The target is a bacterial STAS domain-containing protein.

Target sequence: MPEFSVTTEIRDQPRVVIVRTVGYIDDHAGEKIKKVVQALMEKGEKNFLFSFGGSPVINSTGIACLLEVCEEIGFSLQGKVAFCCLSKAIAEVFRMMGITSVYQIYDQEESALPGFSR

Starting nanobody, numbered sequentially rather than by an antibody scheme: EVQLVESGGGLVQAGGFLRLSCELRGSTSGIYYRAWFRQAPGKEREFVAGMLSSNTYLEFVKGRFTISRDNAKSTVYLQMSSLKPEDTAIYFCARIDLSGDSDFLKLPAYWGRGTQVTVSS

Here is the predicted structure of the unmutated complex.
Amino acid sequence: MPEFSVTTEIRDQPRVVIVRTVGYIDDHAGEKIKKVVQALMEKGEKNFLFSFGGSPVINSTGIACLLEVCEEIGFSLQGKVAFCCLSKAIAEVFRMMGITSVYQIYDQEESALPGFSR
Amino acid sequence: EVQLVESGGGLVQAGGFLRLSCELRGSTSGIYYRAWFRQAPGKEREFVAGMLSSNTYLEFVKGRFTISRDNAKSTVYLQMSSLKPEDTAIYFCARIDLSGDSDFLKLPAYWGRGTQVTVSS
Repeated sequence: MPEFSVTTEIRDQPRVVIVRTVGYIDDHAGEKIKKVVQALMEKGEKNFLFSFGGSPVINSTGIACLLEVCEEIGFSLQGKVAFCCLSKAIAEVFRMMGITSVYQIYDQEESALPGFSR
Repeated sequence: EVQLVESGGGLVQAGGFLRLSCELRGSTSGIYYRAWFRQAPGKEREFVAGMLSSNTYLEFVKGRFTISRDNAKSTVYLQMSSLKPEDTAIYFCARIDLSGDSDFLKLPAYWGRGTQVTVSS
């Protein structure tokens, strides 16, 4: 199976970190995401867009890690979190858990960027 | 096998307080997400708050409603404060099983029958 990977891109106007994942989001993946996000938060980044176009599925431990990271972003610096490019499977899980009631979900990265203006 | 029993609803004045309880009867093994949803007449069911077994939680009605639990009683609570007439709804508790590493999270969601909350002005 291909190894999980995470990459980041920082955009300006508005300032946002795009976090792109490839592969199954399990506990190992969740920990990698958490470490990447925490490092960027330490450098002052406040706004994060999780782009899951390369990640068709997520399991329970991956969700737990992700929710911990999202809570930290919102609490720590009054940052914003959004998601985009969700598979049908992930979108259904997010809907059933109420994640879609708390965070904005976009179809594509470019449609999400204006949501971080403010 | 799994049953969710809500209690604590009732009639309350605006600005008032209620605590809803949701007792889980049946299997407690595994990882699961406990949540509260509400539905007002003529509206779709909406998320209120949820909690993982790890104490990570989500709250939609920020600052006024708090989810908590008592593991000894297998019970999850929704503490409701500063209630407003627009909070009037049937409140349902739910359990979503997150056990397993399958590519699909098959979501056997269990729902209680609901408890009515009515907030008068």

Every structure and every effect on binding described here comes from computation, not experiment.

Variant 1 makes Y33G, L98F, D103W and L105Y in the starting nanobody, which serves as the template until a variant surpasses it. Binder Y33 lies against target M97 and hydrogen-bonds to its backbone. L98 contacts target M97 and S60, with a backbone hydrogen bond to the latter, while D103 grazes target Y24 and L105 meets target V93. The computed call on binding is strongly unfavorable. No reliable pose emerges. Losing a ring while adding bulk elsewhere may spoil the fit.

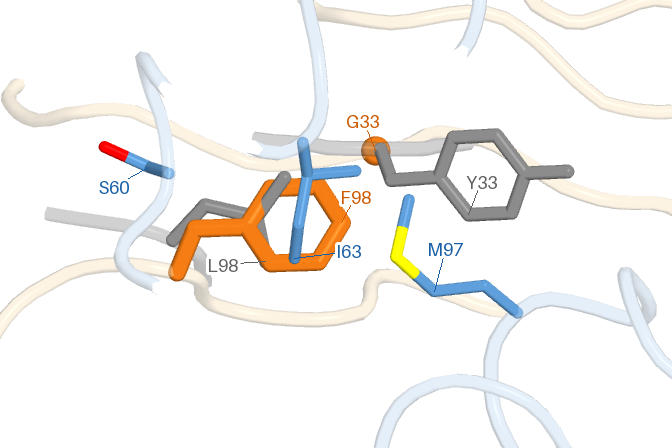
L98F and Y33G, overlaid on the template's pose, with old side chains gray, new ones orange and target S60, I63 and M97 blue. These views use one predicted model apiece and draw its polar contacts as dashes; the text counts only contacts that most of the models share.

Variant 2 pairs Y33I, at the contact with target M97, with D101T. Binder D101, in CDR3, hydrogen-bonds to target N59 and, through its backbone, to target Y24. The pair is predicted to make the binder far inferior to the template. The complex cannot be modelled with confidence. Isoleucine cannot supply the tyrosine's hydrogen bond and threonine lacks the carboxylate, so either change could be responsible.

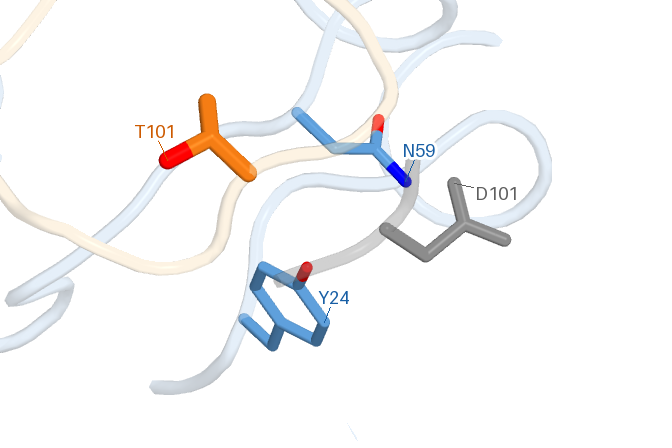
D101T near target Y24 and N59, overlaid on the template's pose.

Variant 3 combines Y33L and D101M, at the same hydrogen-bonding positions, with Y57H in CDR2, where the tyrosine only brushes target E71. Set against the template, it is a much weaker predicted binder. Its placement is uncertain. Leucine and methionine offer hydrophobic surface, which may be a poor trade for polar bonds.

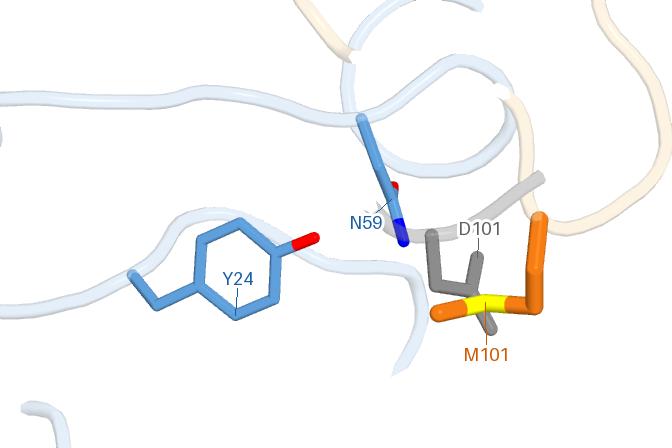
D101M beside target Y24 and N59.

Variant 4 carries Y33R and D103E, replacing the CDR1 ring against target M97 and an aspartate at the edge of target Y24. Put simply, this binder is expected to stick less tightly. No dependable pose is found. Arginine can donate hydrogen bonds, but its charge may sit badly beside a methionine.

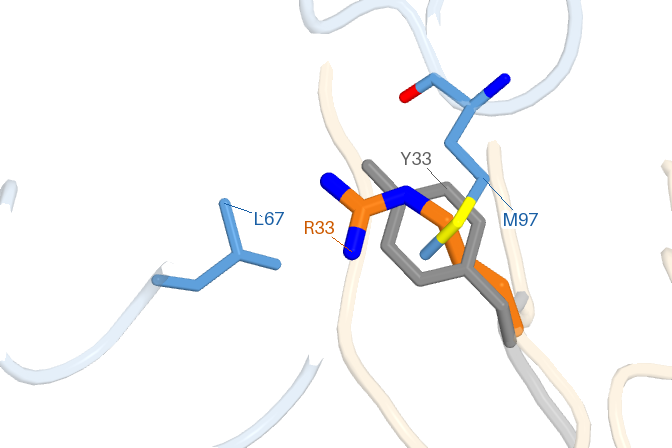
Y33R near target L67 and M97, overlaid on the template's pose.

Variant 5 introduces Y33F, L58I, D101L and A109L. Binder Y33 and D101 hold their hydrogen bonds to the target, L58 nestles among target L67, I99, V102 and Y103, and A109 has no lasting contact. In predicted binding, this is a large step backward. The pose is unresolved. Lost polar groups or the earlier branching of isoleucine could each contribute.

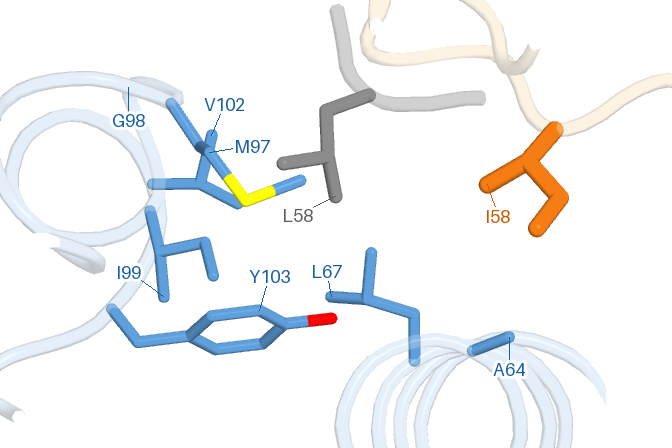
L58I among target A64, L67, M97, G98, I99, V102 and Y103, overlaid on the template's pose.

Variant 6 makes Y57S and G100D. Binder Y57 skims target E71, and G100 in CDR3 skims target N59 and S60. The computed call is strongly favorable. Binder D100 now rests against target S60 and hydrogen-bonds to both its side chain and its backbone. The backbone of binder S57 bonds to target E71, and framework F47 gains target V102. Aspartate suits the exposed donors of a serine near the start of a helix, a plausible source of the gain, although Y57S may share the credit. This becomes the template.

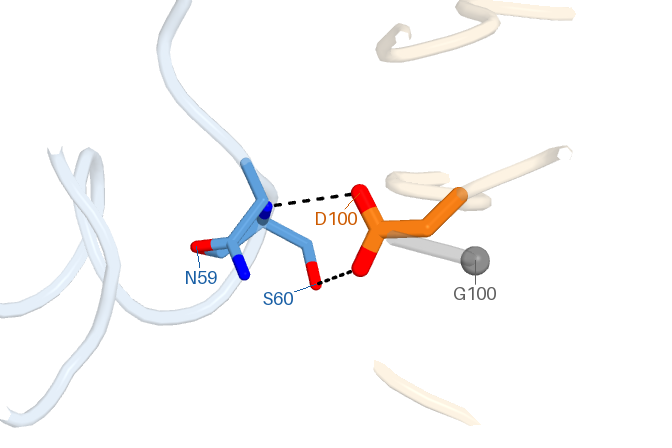
G100D beside target N59 and S60.

Variant 7 brings I31L, S53N, S57T and P108T. Binder I31 in CDR1 lightly touches target S60 and T61, S57 has its backbone bond to target E71, and S53 and P108 make no steady contact. The substitutions presumably make the binder superior to the template in predicted binding. Binder L31 settles against target S60 and L105 gains target N59, while T57 only grazes target E71 and N53 and T108 stay clear. Closer packing around target N59 and S60 may outweigh the lost bond. All four substitutions carry forward.

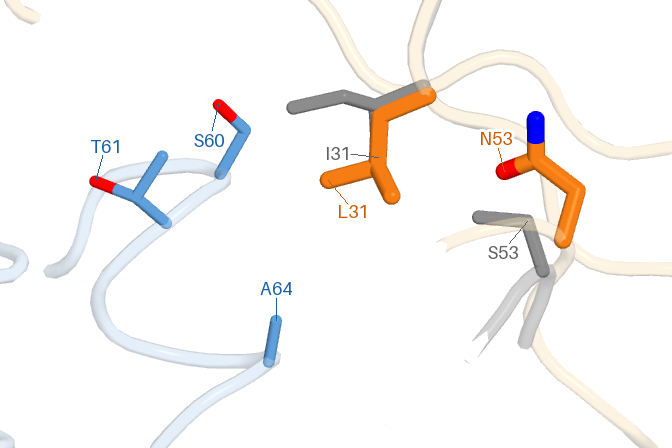
I31L and S53N, shown with target S60, T61 and A64.

Variant 8 contains E59Y, D100H and L105Y. The backbone of binder E59 bonds to target E71, D100 bonds to target S60, and L105 covers target N59, S60 and V93. Against the template, it is a much weaker binder in the prediction. Binder Y59 loses contact, H100 keeps only a glancing one, and F47 leaves target V102. Binder Y105 reaches target V57, A89 and V93 and bonds to the backbone of target I58. These new contacts apparently cannot replace the lost ones, notably those around target S60.

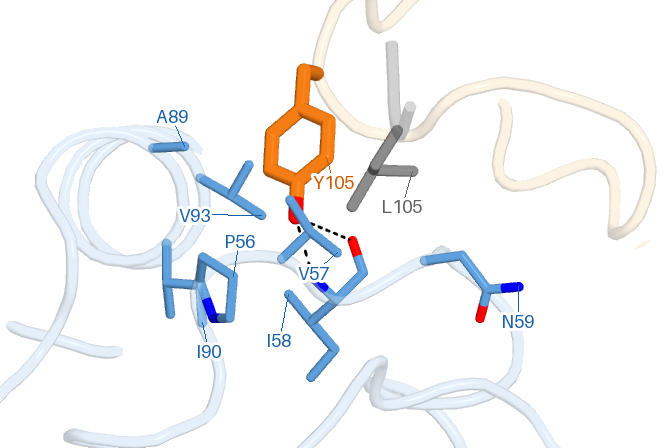
L105Y with target P56, V57, I58, N59, A89, I90 and V93.

Variant 9 makes Y33V, L105F and L107V. Binder Y33 engages target M97, L105 spans target N59, S60 and V93, and L107 in CDR3 lies on target V93 and M96. The binder is expected to hold on far less tightly. Binder F105 and V107 keep the old partners, with F105 adding target I63. However, V33 scarcely reaches target M97, and binder F47 loses it too. Poorer coverage of that methionine is a likely cost.

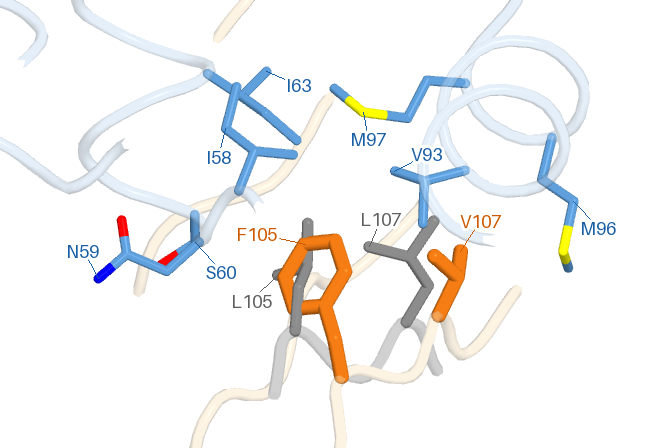
L105F and L107V with target I58, N59, S60, I63, V93, M96 and M97.

Variant 10 combines L31F, Y33F, L58S and L105F. In the template, L31 meets target S60, Y33 meets target M97, L58 now lies along target L67, E68 and E71, and L105 covers target N59, S60 and V93. Predicted binding takes a large step backward. No trustworthy pose results. Serine gives up the leucine's hydrophobic surface and phenylalanine lacks the tyrosine's hydroxyl, but the effects cannot be separated.

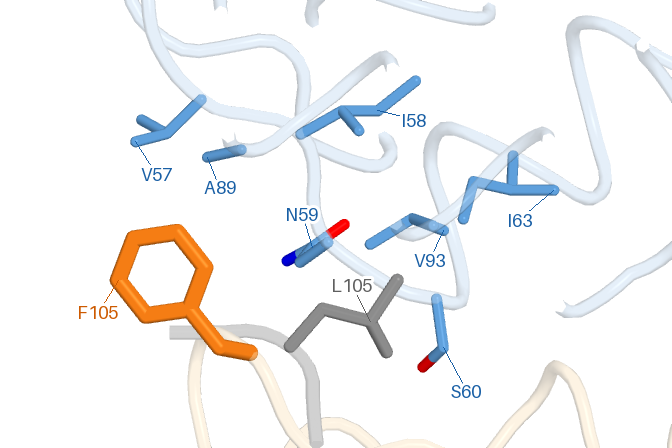
L105F with target V57, I58, N59, S60, I63, A89 and V93.

Variant 11 carries L52F, L58I, D103K and L107D. Binder L52 in CDR2 touches target A64, L58 touches target L67, E68 and E71, D103 grazes target Y24 and V57, and L107 covers target V93 and M96. The computed call is unfavorable. The binder shifts, with F52 adding target M97, its new I58 dropping target E71, and F47 leaving target S101 and V102. Binder K103 and D107 have no stable partners. A carboxylate probably suits the hydrophobic patch at target V93 and M96 poorly.

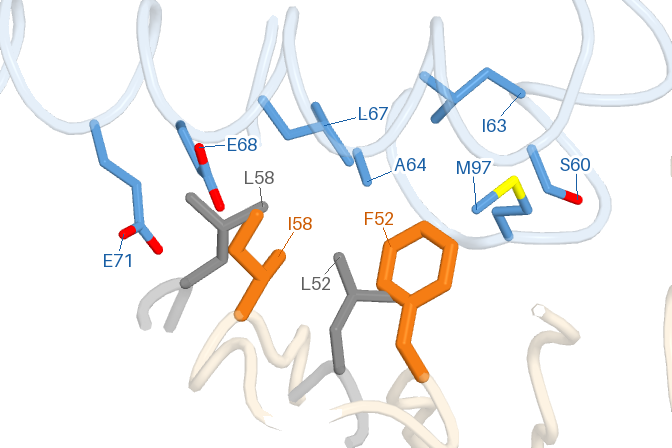
L58I and L52F with target S60, I63, A64, L67, E68, E71 and M97.

Variant 12 introduces Y33M, L58R, L98A and L105W. Binder Y33 and L98 share target M97, L98 and L105 share target S60, and L58 lies along the helix bearing target L67. The set is predicted to leave the binder far inferior to the template. The model cannot place it reliably. Changing the size or charge of so many packing residues probably destroys their complementarity.

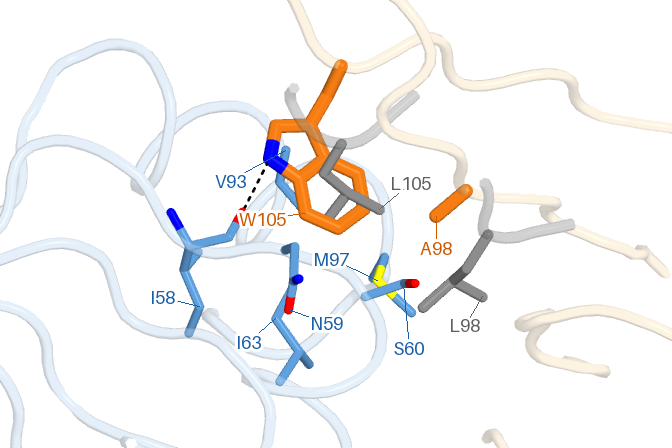
L105W and L98A with target I58, N59, S60, I63, V93 and M97.

Variant 13 pairs T56N with L105N. Binder T56 in CDR2 rests on target E68, and L105 on target N59, S60 and V93. Set against the template, this is a much weaker predicted binder. The pose moves. Binder N105 contacts target V57 and A89 and hydrogen-bonds to the backbone of target I58, while N56 merely brushes target E71. Binder L31 loses target S60 and L52 loses target A64. The new bonds seem to come at the expense of the original seating.

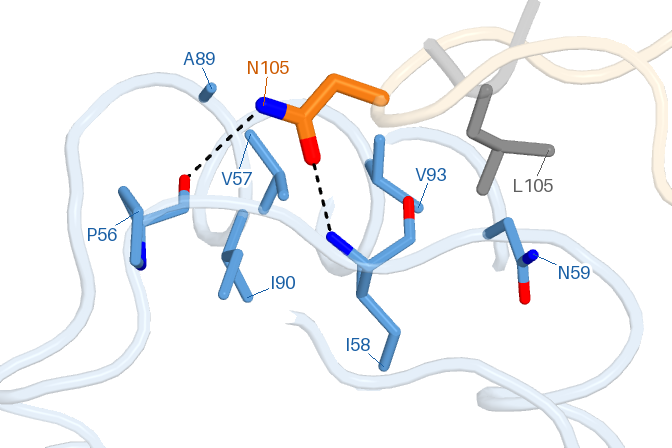
L105N with target P56, V57, I58, N59, A89, I90 and V93.

Variant 14 makes L52Y, T56E, L98H and L105W. The old residues touch, respectively, target A64, target E68, target S60 and M97, and target N59, S60 and V93. The binder is expected to stick much less tightly. Binder Y52 and H98 both bond to the backbone of target S60, but D100 loses its packing there, W105 contacts only target V57, and L107 leaves target V93. Binder E56 also sits close to the like-charged target E68. Crowding and repulsion may both contribute.

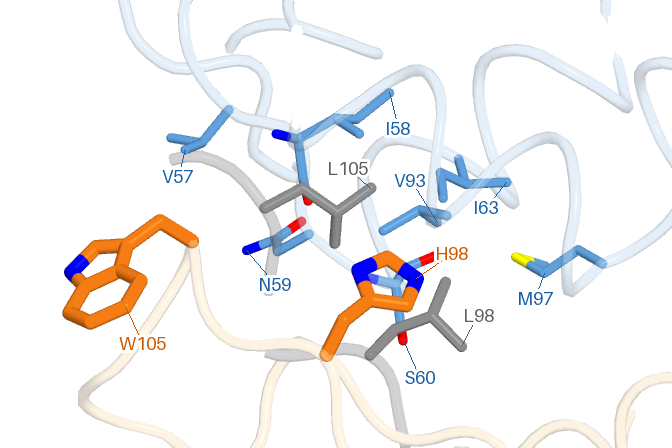
L98H and L105W with target V57, I58, N59, S60, I63, V93 and M97, the old binder overlaid on the new pose.

Variant 15 contains T56A, T57R, L58A and L107I. Binder T56, T57 and L58 line the target's L67, E68 and E71, with T57 in only slight contact, and L107 covers target V93 and M96. In predicted binding, it falls far behind the template. Binder I107 adds target M97, but A58 retains only target E68, and A56 and R57 hardly engage. Binder E59 comes near the like-charged target E71, and F47 loses target M97. The alanines probably leave this helix poorly covered.

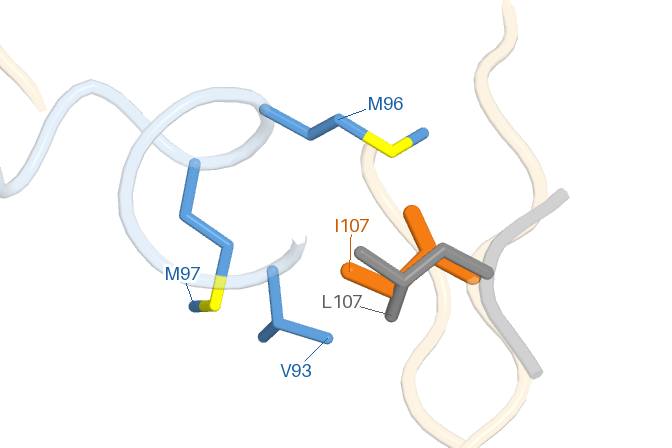
L107I beside target V93, M96 and M97.

Variant 16 makes S54T and N55G in CDR2 and S99I in CDR3, where none of the old residues steadily contacts the target. The computed call is favorable. The new residues make no steady contact either, so contacts do not explain the gain. An effect on loop shape is possible. This becomes the template.

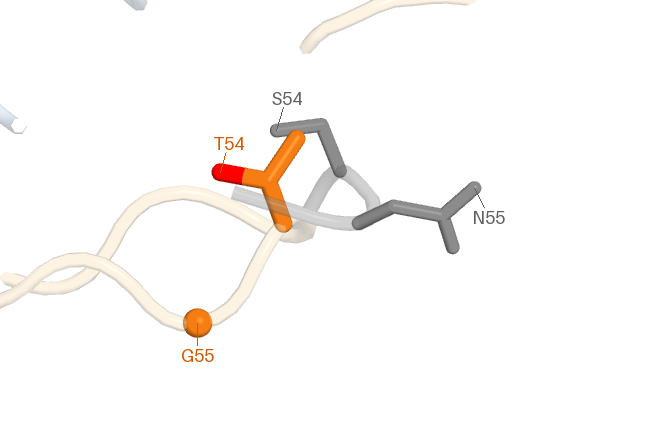
N55G and S54T, with the old binder overlaid on the new pose and no target residue near enough to draw.

Variant 17 pairs Y33F with D100E. Binder Y33 contacts target M97 and bonds to its backbone, while D100 lies against target N59 and S60 and bonds to the latter. The pair is predicted to make the binder inferior to the template. Binder F33 keeps the packing but lacks the hydrogen bond. E100 keeps its bonds yet no longer packs against target S60. Either the missing hydroxyl or the longer acid could explain the loss.

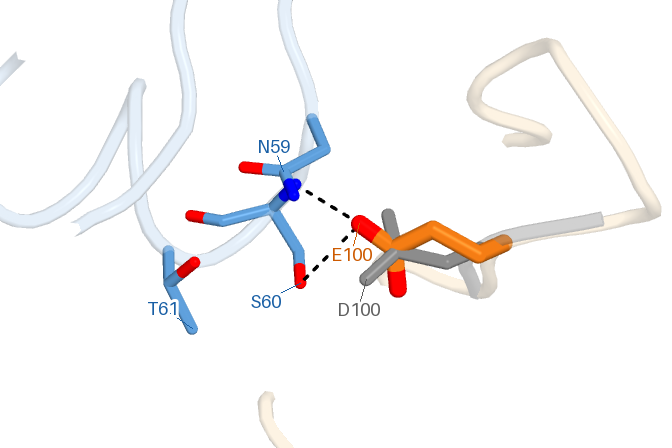
D100E with target N59, S60 and T61.

The best design is variant 16, predicted to bind far better than the start, with a confidently modelled interface. It carries I31L, S53N, S54T, N55G, Y57T, S99I, G100D and P108T.

Final sequence: EVQLVESGGGLVQAGGFLRLSCELRGSTSGLYYRAWFRQAPGKEREFVAGMLNTGTTLEFVKGRFTISRDNAKSTVYLQMSSLKPEDTAIYFCARIDLIDDSDFLKLTAYWGRGTQVTVSS

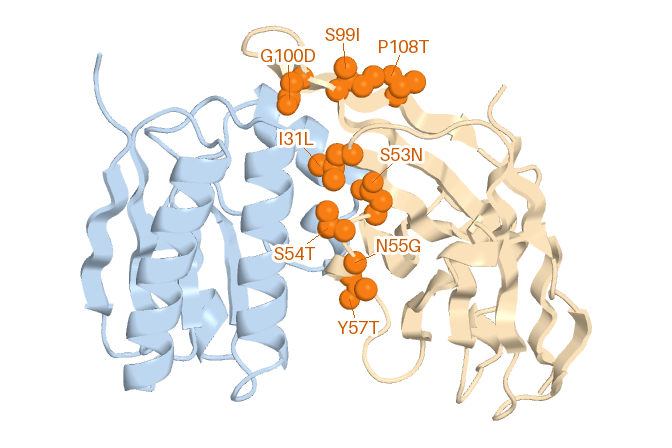
The final complex, with the target pale blue, the binder pale orange and side chains that differ from the start as orange spheres.

The predictions favor a binder that covers this target's hydrophobic helical surface and adds a few well-placed hydrogen bonds. At target M97 they favor binder Y33, which supplies both a ring and a bond to the backbone. Every variant replacing it ranks lower, although always alongside other substitutions. At target N59 and S60 they favor the short carboxylate of binder D100, with L31 nearby.

Leucine is favored at the main packing positions: binder L98 against target S60, I63 and M97, L105 against target N59, S60 and V93, and L107 against target V93, M96 and M97. In the final model, binder L52 covers target A64 and L67, and L58 covers target I99, V102 and Y103. Small polar T56 and T57 meet target E71, with T57 hydrogen-bonding to it. Framework F47 spans target M97, G98, S101 and V102, and F60 adds to the contact with target S101.

The computed trends argue against swapping these leucines for rings, much smaller residues or polar ones, and against new acids facing target E68 or the patch at V93 and M96. They also caution against trading established contacts for new hydrogen bonds to the backbone of target I58.